# Nanobody mutations against a Bacillus GNAT family N-acetyltransferase

Target, a GNAT family N-acetyltransferase from Bacillus: MFSYDVTNELTLASLQLDDADTLLELIQENQAHLGEWLPWVHHCKSIEDVKTFIQSTQTIYNEQKGLEAGIKLNDQLIGVFRLTFNQKIGNIGYWIRQDVQGRGIVTTIVKYMTETFSSKVDDFLSRRSCSK

Starting nanobody, numbered sequentially along the chain: QVQLVESGGGLVQAGGSLRLSCGASGTIGIIKSRGWYRQASGKQRELVASITSDGTIKYADSVKGRFTISRDNAKNTVYLQMNSLKPEDTAVYYCKAEILQNGYNNIYWGQGTQVTVSS

Predicted starting complex, target first:
Amino acid sequence: MFSYDVTNELTLASLQLDDADTLLELIQENQAHLGEWLPWVHHCKSIEDVKTFIQSTQTIYNEQKGLEAGIKLNDQLIGVFRLTFNQKIGNIGYWIRQDVQGRGIVTTIVKYMTETFSSKVDDFLSRRSCSK
Amino acid sequence: QVQLVESGGGLVQAGGSLRLSCGASGTIGIIKSRGWYRQASGKQRELVASITSDGTIKYADSVKGRFTISRDNAKNTVYLQMNSLKPEDTAVYYCKAEILQNGYNNIYWGQGTQVTVSS
């Protein structure tokens, strides 16, 4: 479980199973836009598909492969942000609700992640090494 | 996944020219934009030039009139022609691609190529 306060209004937070209804509704409300770019959206037709997705985001974090987090604007889930670590700073993926695009949200998140973790990549990856 | 590889960097005298290339390989979805960024020692990475899929081009003020971005979509390659180079242009140059693929807007970076402009 993790949370990063990017701004006072903008948070990256781990997805929990309790988010499943909200995330499904978000996907369905934006399906025409998302489905064009997001083949996996066509496989997220039920609450169980969304729960499976949420569990996969927890596995990625627990296995230290990166993070896949909910983007929250004023505590409202508006999309998903993904960062994978194949090197120091890895590949970034995202999608965001259509009506909040063009407001600099993703640019702000990328800047925050680059500035916050460029010198602390090892700290992020070491969070699971404390207990043997 | 997409891999970006820059080439064409090197040492050049002030007033000279270089052409950078950035090839993209792998499974490539819908390209939203391509661009060049640079990072001088001890400074933050900054935009140099970008081109969106619709052909809109943007340049940093410091390079306007000297640098030209172009692309070859058949080769999935973007270029930066750098003319009238100045010592202030010395930096590591990175290419960037934004690609719609596998349900995400993906941001990829190359490893960088060094450009050094001697006075």

All structures and binding outcomes here are computed, and none has been checked by experiment.

## Trial 1: Tyr104 to Gln

In the binder's CDR3, Tyr104 hydrogen-bonds to target Glu68 and lies against Val80, Arg82, Gly93, Tyr94 and Trp95. With Gln in its place, predicted affinity decreases, and the starting design remains the incumbent. No reliable binding mode emerges, perhaps because Gln cannot fill the ring's space.

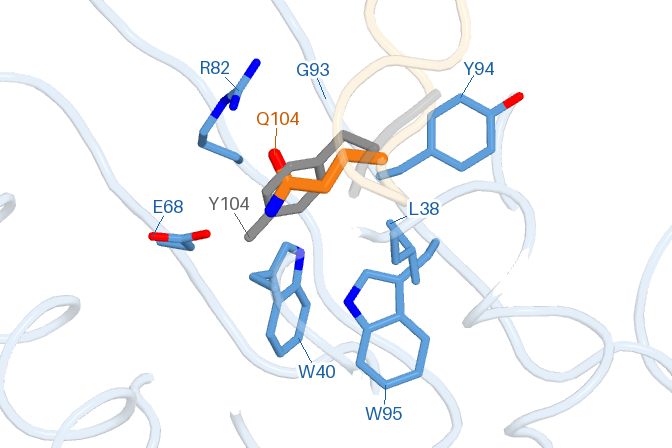
Tyr104 (gray) to Gln (orange), overlaid on the incumbent's pose, with target residues including Glu68, Arg82 and Trp95 in blue. Only one of the repeated predictions is pictured each time, with dashes for its possible hydrogen bonds; the discussion ignores those that don't recur across predictions.

## Trial 2: Leu100 to Asp

Asp replaces CDR3 Leu100, which rests against target Trp37. Predicted binding is about the same, so Leu stays. Asp also reaches Trp37, suggesting that this contact does not require a hydrophobic side chain.

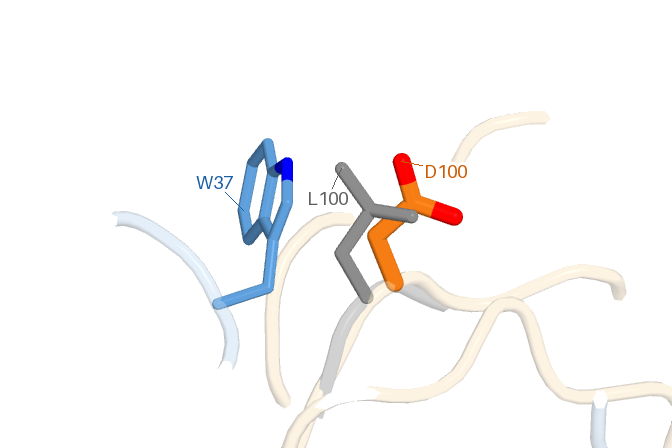
Leu100 to Asp beside target Trp37.

## Trial 3: Glu98 to Arg, Tyr104 to Arg, Asn105 to Gly

In CDR3, Glu98 grazes target Tyr94, Tyr104 occupies the pocket by target Glu68, and Asn105 packs against Tyr94 and hydrogen-bonds to its backbone. Predicted binding is weaker, and the mutations are dropped. The model finds no convincing pose. Arg104 might be repelled by target Arg82, but the three effects cannot be separated.

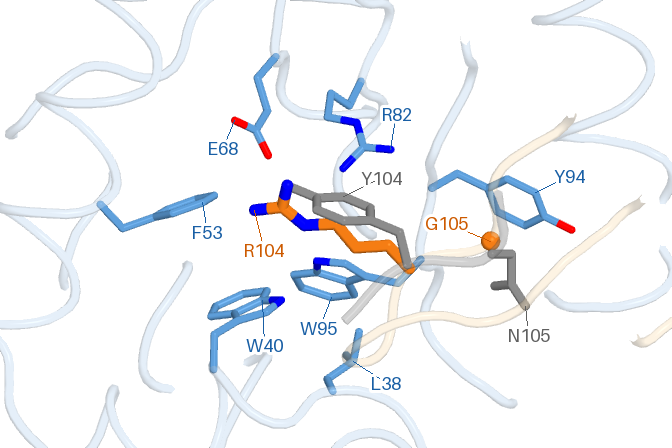
Tyr104 to Arg and Asn105 to Gly, overlaid on the incumbent's pose near target Glu68, Arg82 and Tyr94.

## Trial 4: Asn106 to Arg

CDR3 Asn106 hydrogen-bonds to target Arg82. Changing it to Arg decreases predicted affinity, so Asn stays. The variant's placement is uncertain, plausibly because a positive charge replaces a hydrogen-bond acceptor beside another positive charge.

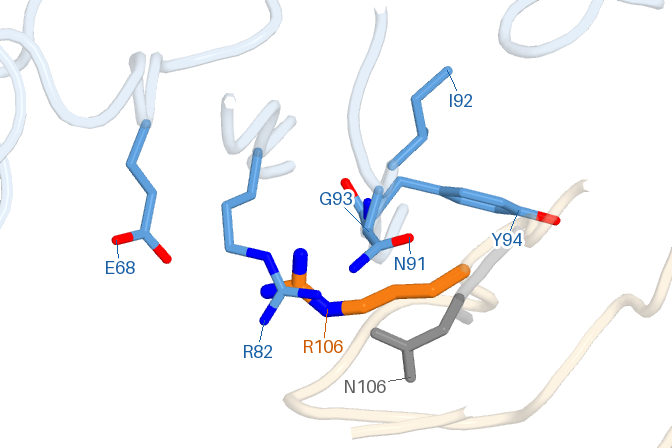
Asn106 to Arg, overlaid on the incumbent's pose near target Glu68 and Arg82.

## Trial 5: Leu100 to Pro

Leu100, the neighbor of target Trp37, now becomes Pro. Predicted affinity increases, making this the incumbent. Pro keeps the contact while the pose shifts: binder Lys32 meets Trp37, binder Glu98 settles against target Tyr94, and the binder's Gly103 backbone hydrogen-bonds to target Trp40. Proline's restricted backbone may hold CDR3 in a better-fitting shape.

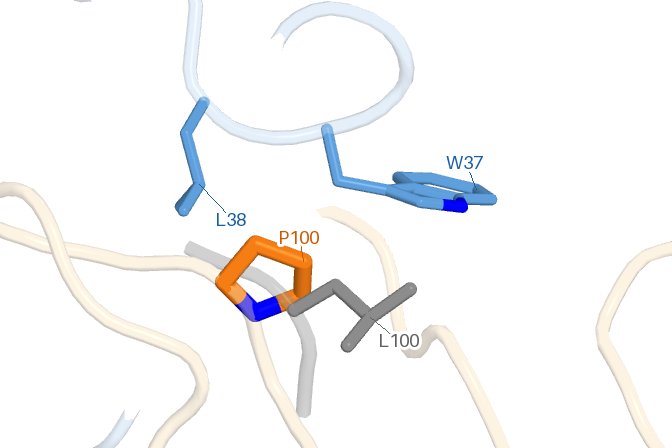
Leu100 to Pro beside target Trp37 and Leu38.

## Trial 6: Asn105 to Val

Binder Asn105 lies against target Tyr94, pairs with it backbone to backbone, and adds a side-chain hydrogen bond to that backbone. Predicted binding is stronger with Val, which is carried forward. Only the side-chain bond disappears. Beta-branched Val favors an extended backbone, which probably suits this strand-like pairing.

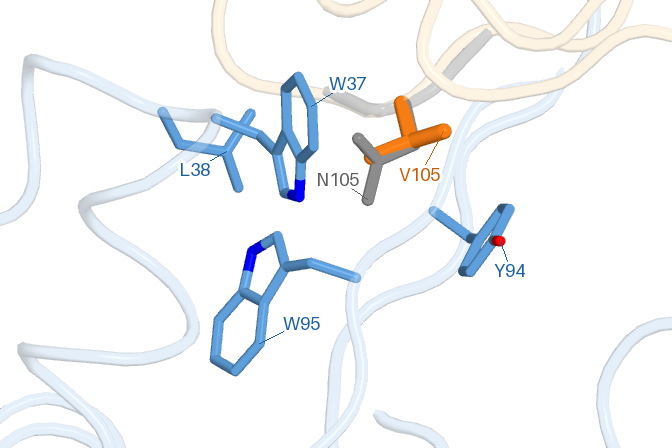
Asn105 to Val near target Tyr94 and Trp95.

## Trial 7: Ile30 to Met, Lys32 to His, Ile107 to Phe

Ile30 and Lys32 in CDR1 both touch target Trp37. CDR3 Ile107 shares a backbone hydrogen bond with target Ile92 and leans on Tyr94. Predicted affinity decreases sharply, and the incumbent stands. Those contacts all persist, and Phe adds packing against target Ile92, Val106 and Val110, so the contacts do not explain the loss. The ring may be too bulky, though either CDR1 mutation could contribute.

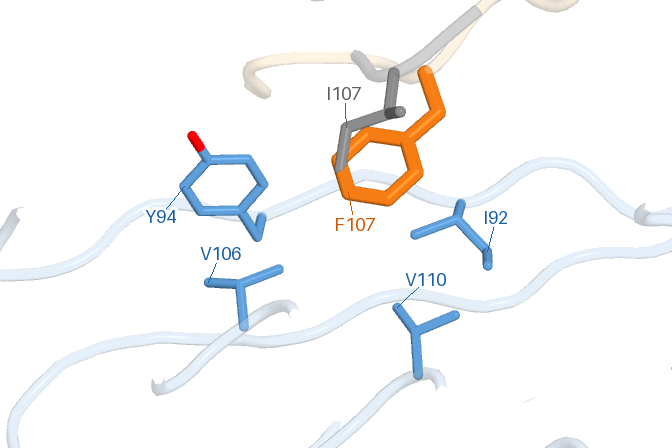
Ile107 to Phe among target Ile92, Tyr94, Val106 and Val110.

## Trial 8: Asn102 to Ser, Gly103 to Phe, Ile107 to Leu

Within CDR3, Asn102 brushes target Arg82, the Gly103 backbone bonds to target Trp40, and Ile107 contacts target Ile92 and Tyr94. The combination gives weaker predicted binding and is discarded. Ser skims target Leu38 and Trp40, Phe adds packing on Trp40, and Leu adds packing on Ile92. Both backbone bonds survive, leaving no evident cause.

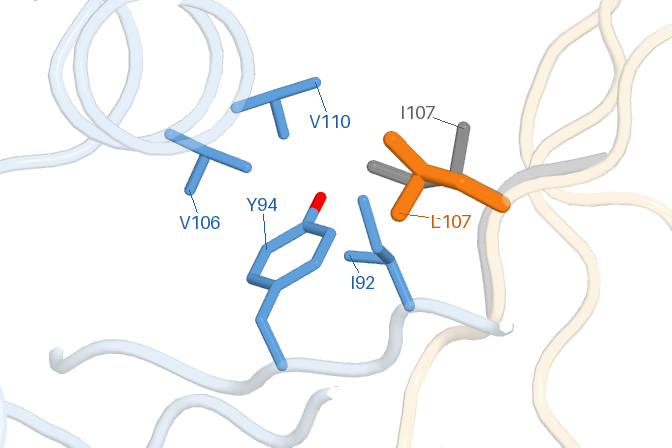
Ile107 to Leu among target Ile92, Tyr94, Val106 and Val110.

## Trial 9: Pro100 to Ile, Gly103 to Ser, Tyr104 to Gly

Binder Pro100 and Gly103 engage target Trp37 and Trp40 respectively, while Tyr104 fills its pocket. Predicted binding is far weaker, and nothing is kept. The variant cannot be placed reliably. Losing the tyrosine ring is a likely cause, although this trial does not isolate it.

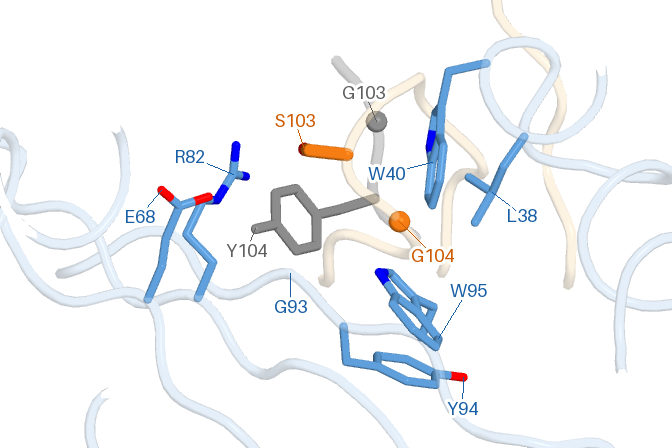
Tyr104 to Gly and Gly103 to Ser, overlaid on the incumbent's pose near target Trp40, Glu68 and Arg82.

## Trial 10: Ile30 to Arg, Asn102 to Gly, Gly103 to Met

Binder Ile30 touches target Trp37, Asn102 scarcely reaches target Arg82, and Gly103 bonds through its backbone to target Trp40. Together the mutations increase predicted affinity, and all three join the incumbent.

Arg keeps the Trp37 contact and gains a salt bridge with target Glu36 and a hydrogen bond to its backbone. Met retains the backbone bond and packs against target Trp40 and Phe53, while Gly102 only grazes target Leu38 and Trp40. Framework Gln44 also meets target Lys111. Charge pairing and covering aromatic surface could both help, but neither is tested alone.

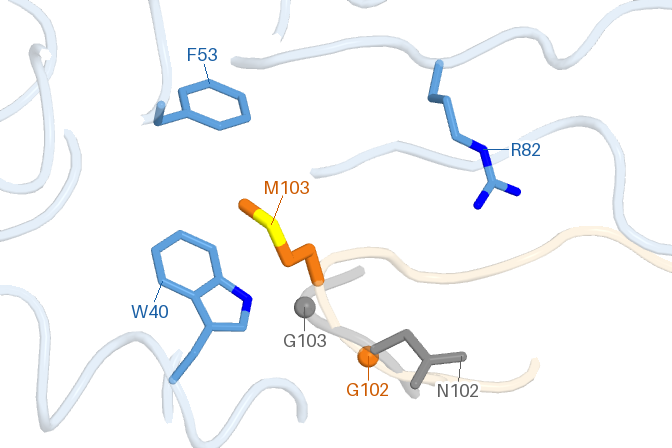
Gly103 to Met and Asn102 to Gly near target Trp40, Phe53 and Arg82.

## Trial 11: Ser33 to Asp, Thr52 to Ser, Gln101 to Glu

These residues, in CDR1, CDR2 and CDR3 respectively, make no lasting contact with the target. Predicted affinity is essentially unchanged, and the incumbent stays. The replacements make none either, so the added charges presumably find no target partner.

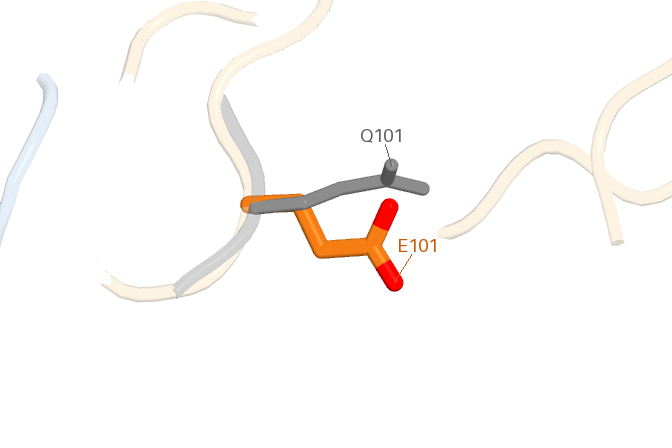
Gln101 to Glu, with no target residue close enough to draw.

## Trial 12: Arg34 to Met, Thr52 to Ser, Ile57 to Thr

Arg34 in CDR1 and Thr52 and Ile57 in CDR2 have no consistent target partners. Predicted binding holds level, and the mutations are not adopted. The new side chains also stay off the interface, which probably explains the indifference.

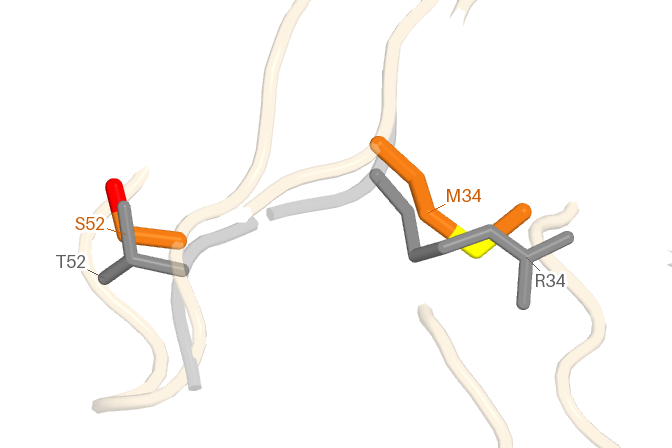
Arg34 to Met and Thr52 to Ser, with no target residue near enough to show.

## Trial 13: Pro100 to Ile

Binder Pro100 sits against target Trp37. Substituting Ile alone decreases predicted affinity, so Pro remains. Ile touches both Trp37 and Leu38, but binder Arg30 loses its salt bridge and binder Tyr108 leaves target Ile89 and Gly90. These distant losses support the idea that Pro organizes the loop.

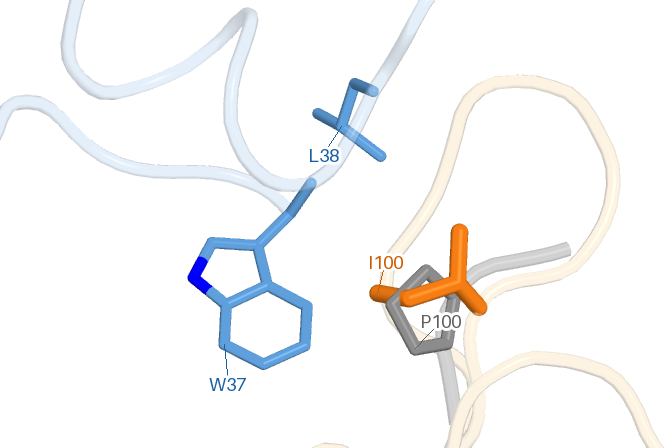
Pro100 to Ile beside target Trp37 and Leu38.

## Trial 14: Tyr104 to Leu

Binder Tyr104 spans its pocket to press against and hydrogen-bond with target Glu68. With Leu, predicted binding is much weaker, and Tyr is retained. Leu touches the other pocket residues but misses Glu68. Binder Gln44 and Met103 also lose target Lys111 and Phe53, respectively. Hydrophobic bulk apparently cannot replace the ring's reach and hydroxyl.

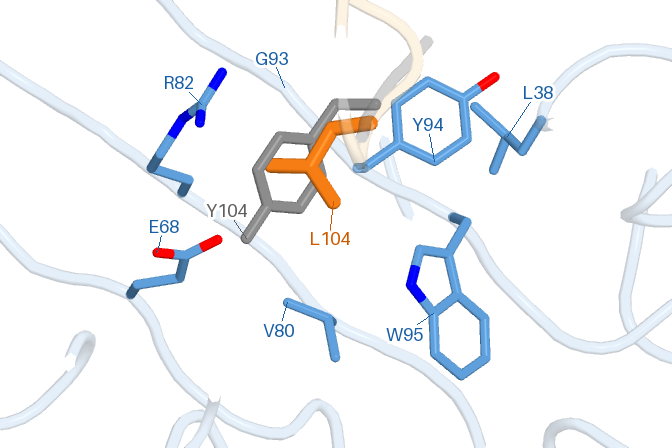
Tyr104 to Leu among target Glu68, Val80, Arg82 and Trp95.

## Trial 15: Ile107 to Tyr

Binder Ile107 pairs with the target's Ile92 backbone and nestles against Ile92 and Tyr94. Predicted affinity decreases with Tyr, leaving the incumbent in place. Tyr keeps Ile92, reaches target Val106 and Val110 and hydrogen-bonds to target Thr107, but leaves Tyr94.

The pose shifts: binder Tyr37 and Arg45 gain target Thr107 and Lys111, while binder Gln44 and Tyr108 lose Lys111 and Ile89. Accommodating the ring seems to cost more than the new contacts return.

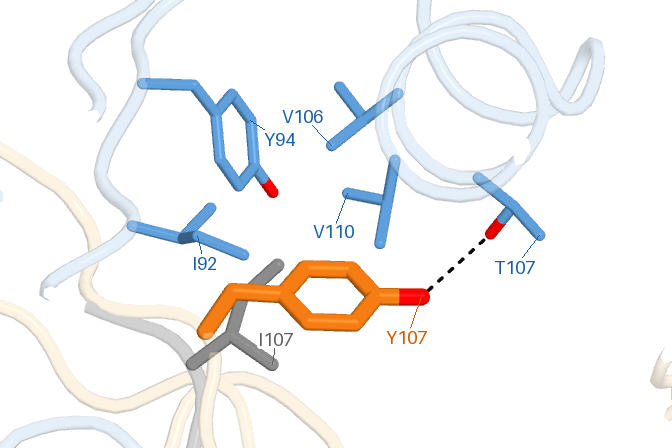
Ile107 to Tyr near target Ile92, Tyr94, Thr107 and Val110.

## Trial 16: Ile107 to Gly

This mutation removes the binder side chain lying against target Ile92 and Tyr94. Predicted affinity decreases steeply, so Ile stays. The backbone bond survives, but the packing vanishes, and binder Val105 no longer packs against Tyr94 either. The pairing probably needs nonpolar support and a less flexible backbone.

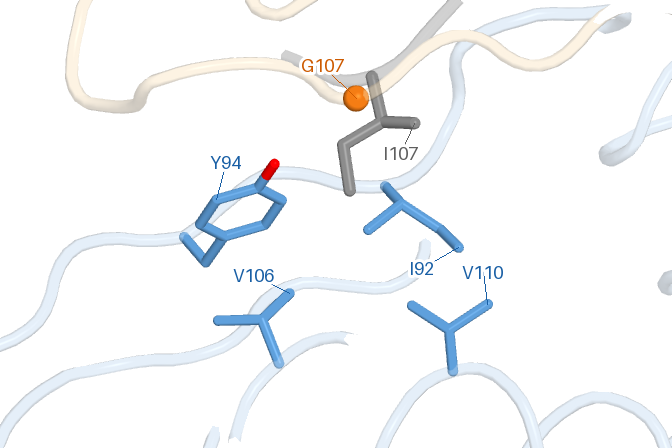
Ile107 to Gly near target Ile92 and Tyr94.

## Trial 17: Val105 to Asn

Binder Val105, which rests on target Tyr94 and pairs with its backbone, reverts to Asn. Predicted binding is weaker, and Val is kept. Asn regains its extra hydrogen bond, but the pose moves, breaking binder Arg30's salt bridge and Tyr108's contacts with target Ile89 and Gly90. As in trial 6, shape appears to outweigh an additional bond.

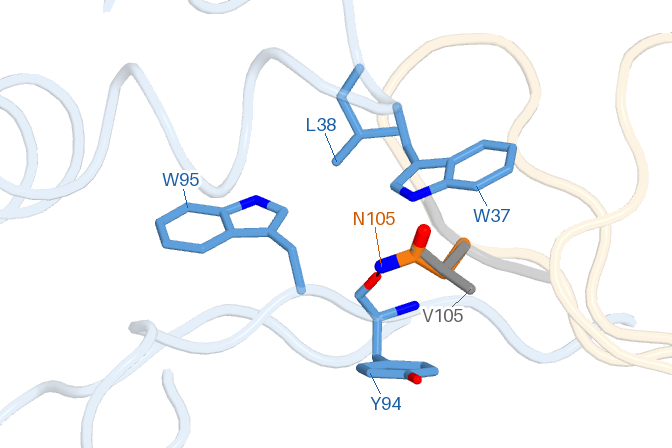
Val105 to Asn near target Tyr94 and Trp95.

## The final design and what the target favors

The best design comes from trial 10 and carries Ile30 to Arg, Leu100 to Pro, Asn102 to Gly, Gly103 to Met and Asn105 to Val. Its predicted binding is far stronger than the starting design's, with a confidently modelled interface.

Final sequence: QVQLVESGGGLVQAGGSLRLSCGASGTIGRIKSRGWYRQASGKQRELVASITSDGTIKYADSVKGRFTISRDNAKNTVYLQMNSLKPEDTAVYYCKAEIPQGMYVNIYWGQGTQVTVSS

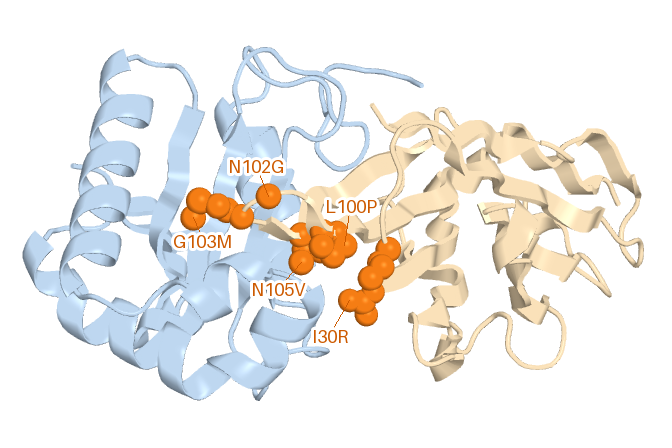
The final complex, with the target pale blue, the binder pale orange and the mutated side chains as orange spheres.

The predictions favor an interface carried by CDR3. Binder position 104 is best served by Tyr reaching target Glu68, and 106 by Asn bonding to target Arg82. Beta-branched, nonpolar Val105 and Ile107 suit the backbone pairing with target Tyr94 and Ile92, while Pro100 appears to set the loop beside target Trp37. Binder Arg30 near target Glu36 and Met103 against target Trp40 and Phe53 are favored as a set with Gly102.

The predictions argue against replacing binder Tyr104, placing Arg at 106, or putting Gly or an aromatic ring at 107. The mutations tried away from the interface change little, and extra local contacts tend not to help when established ones are lost.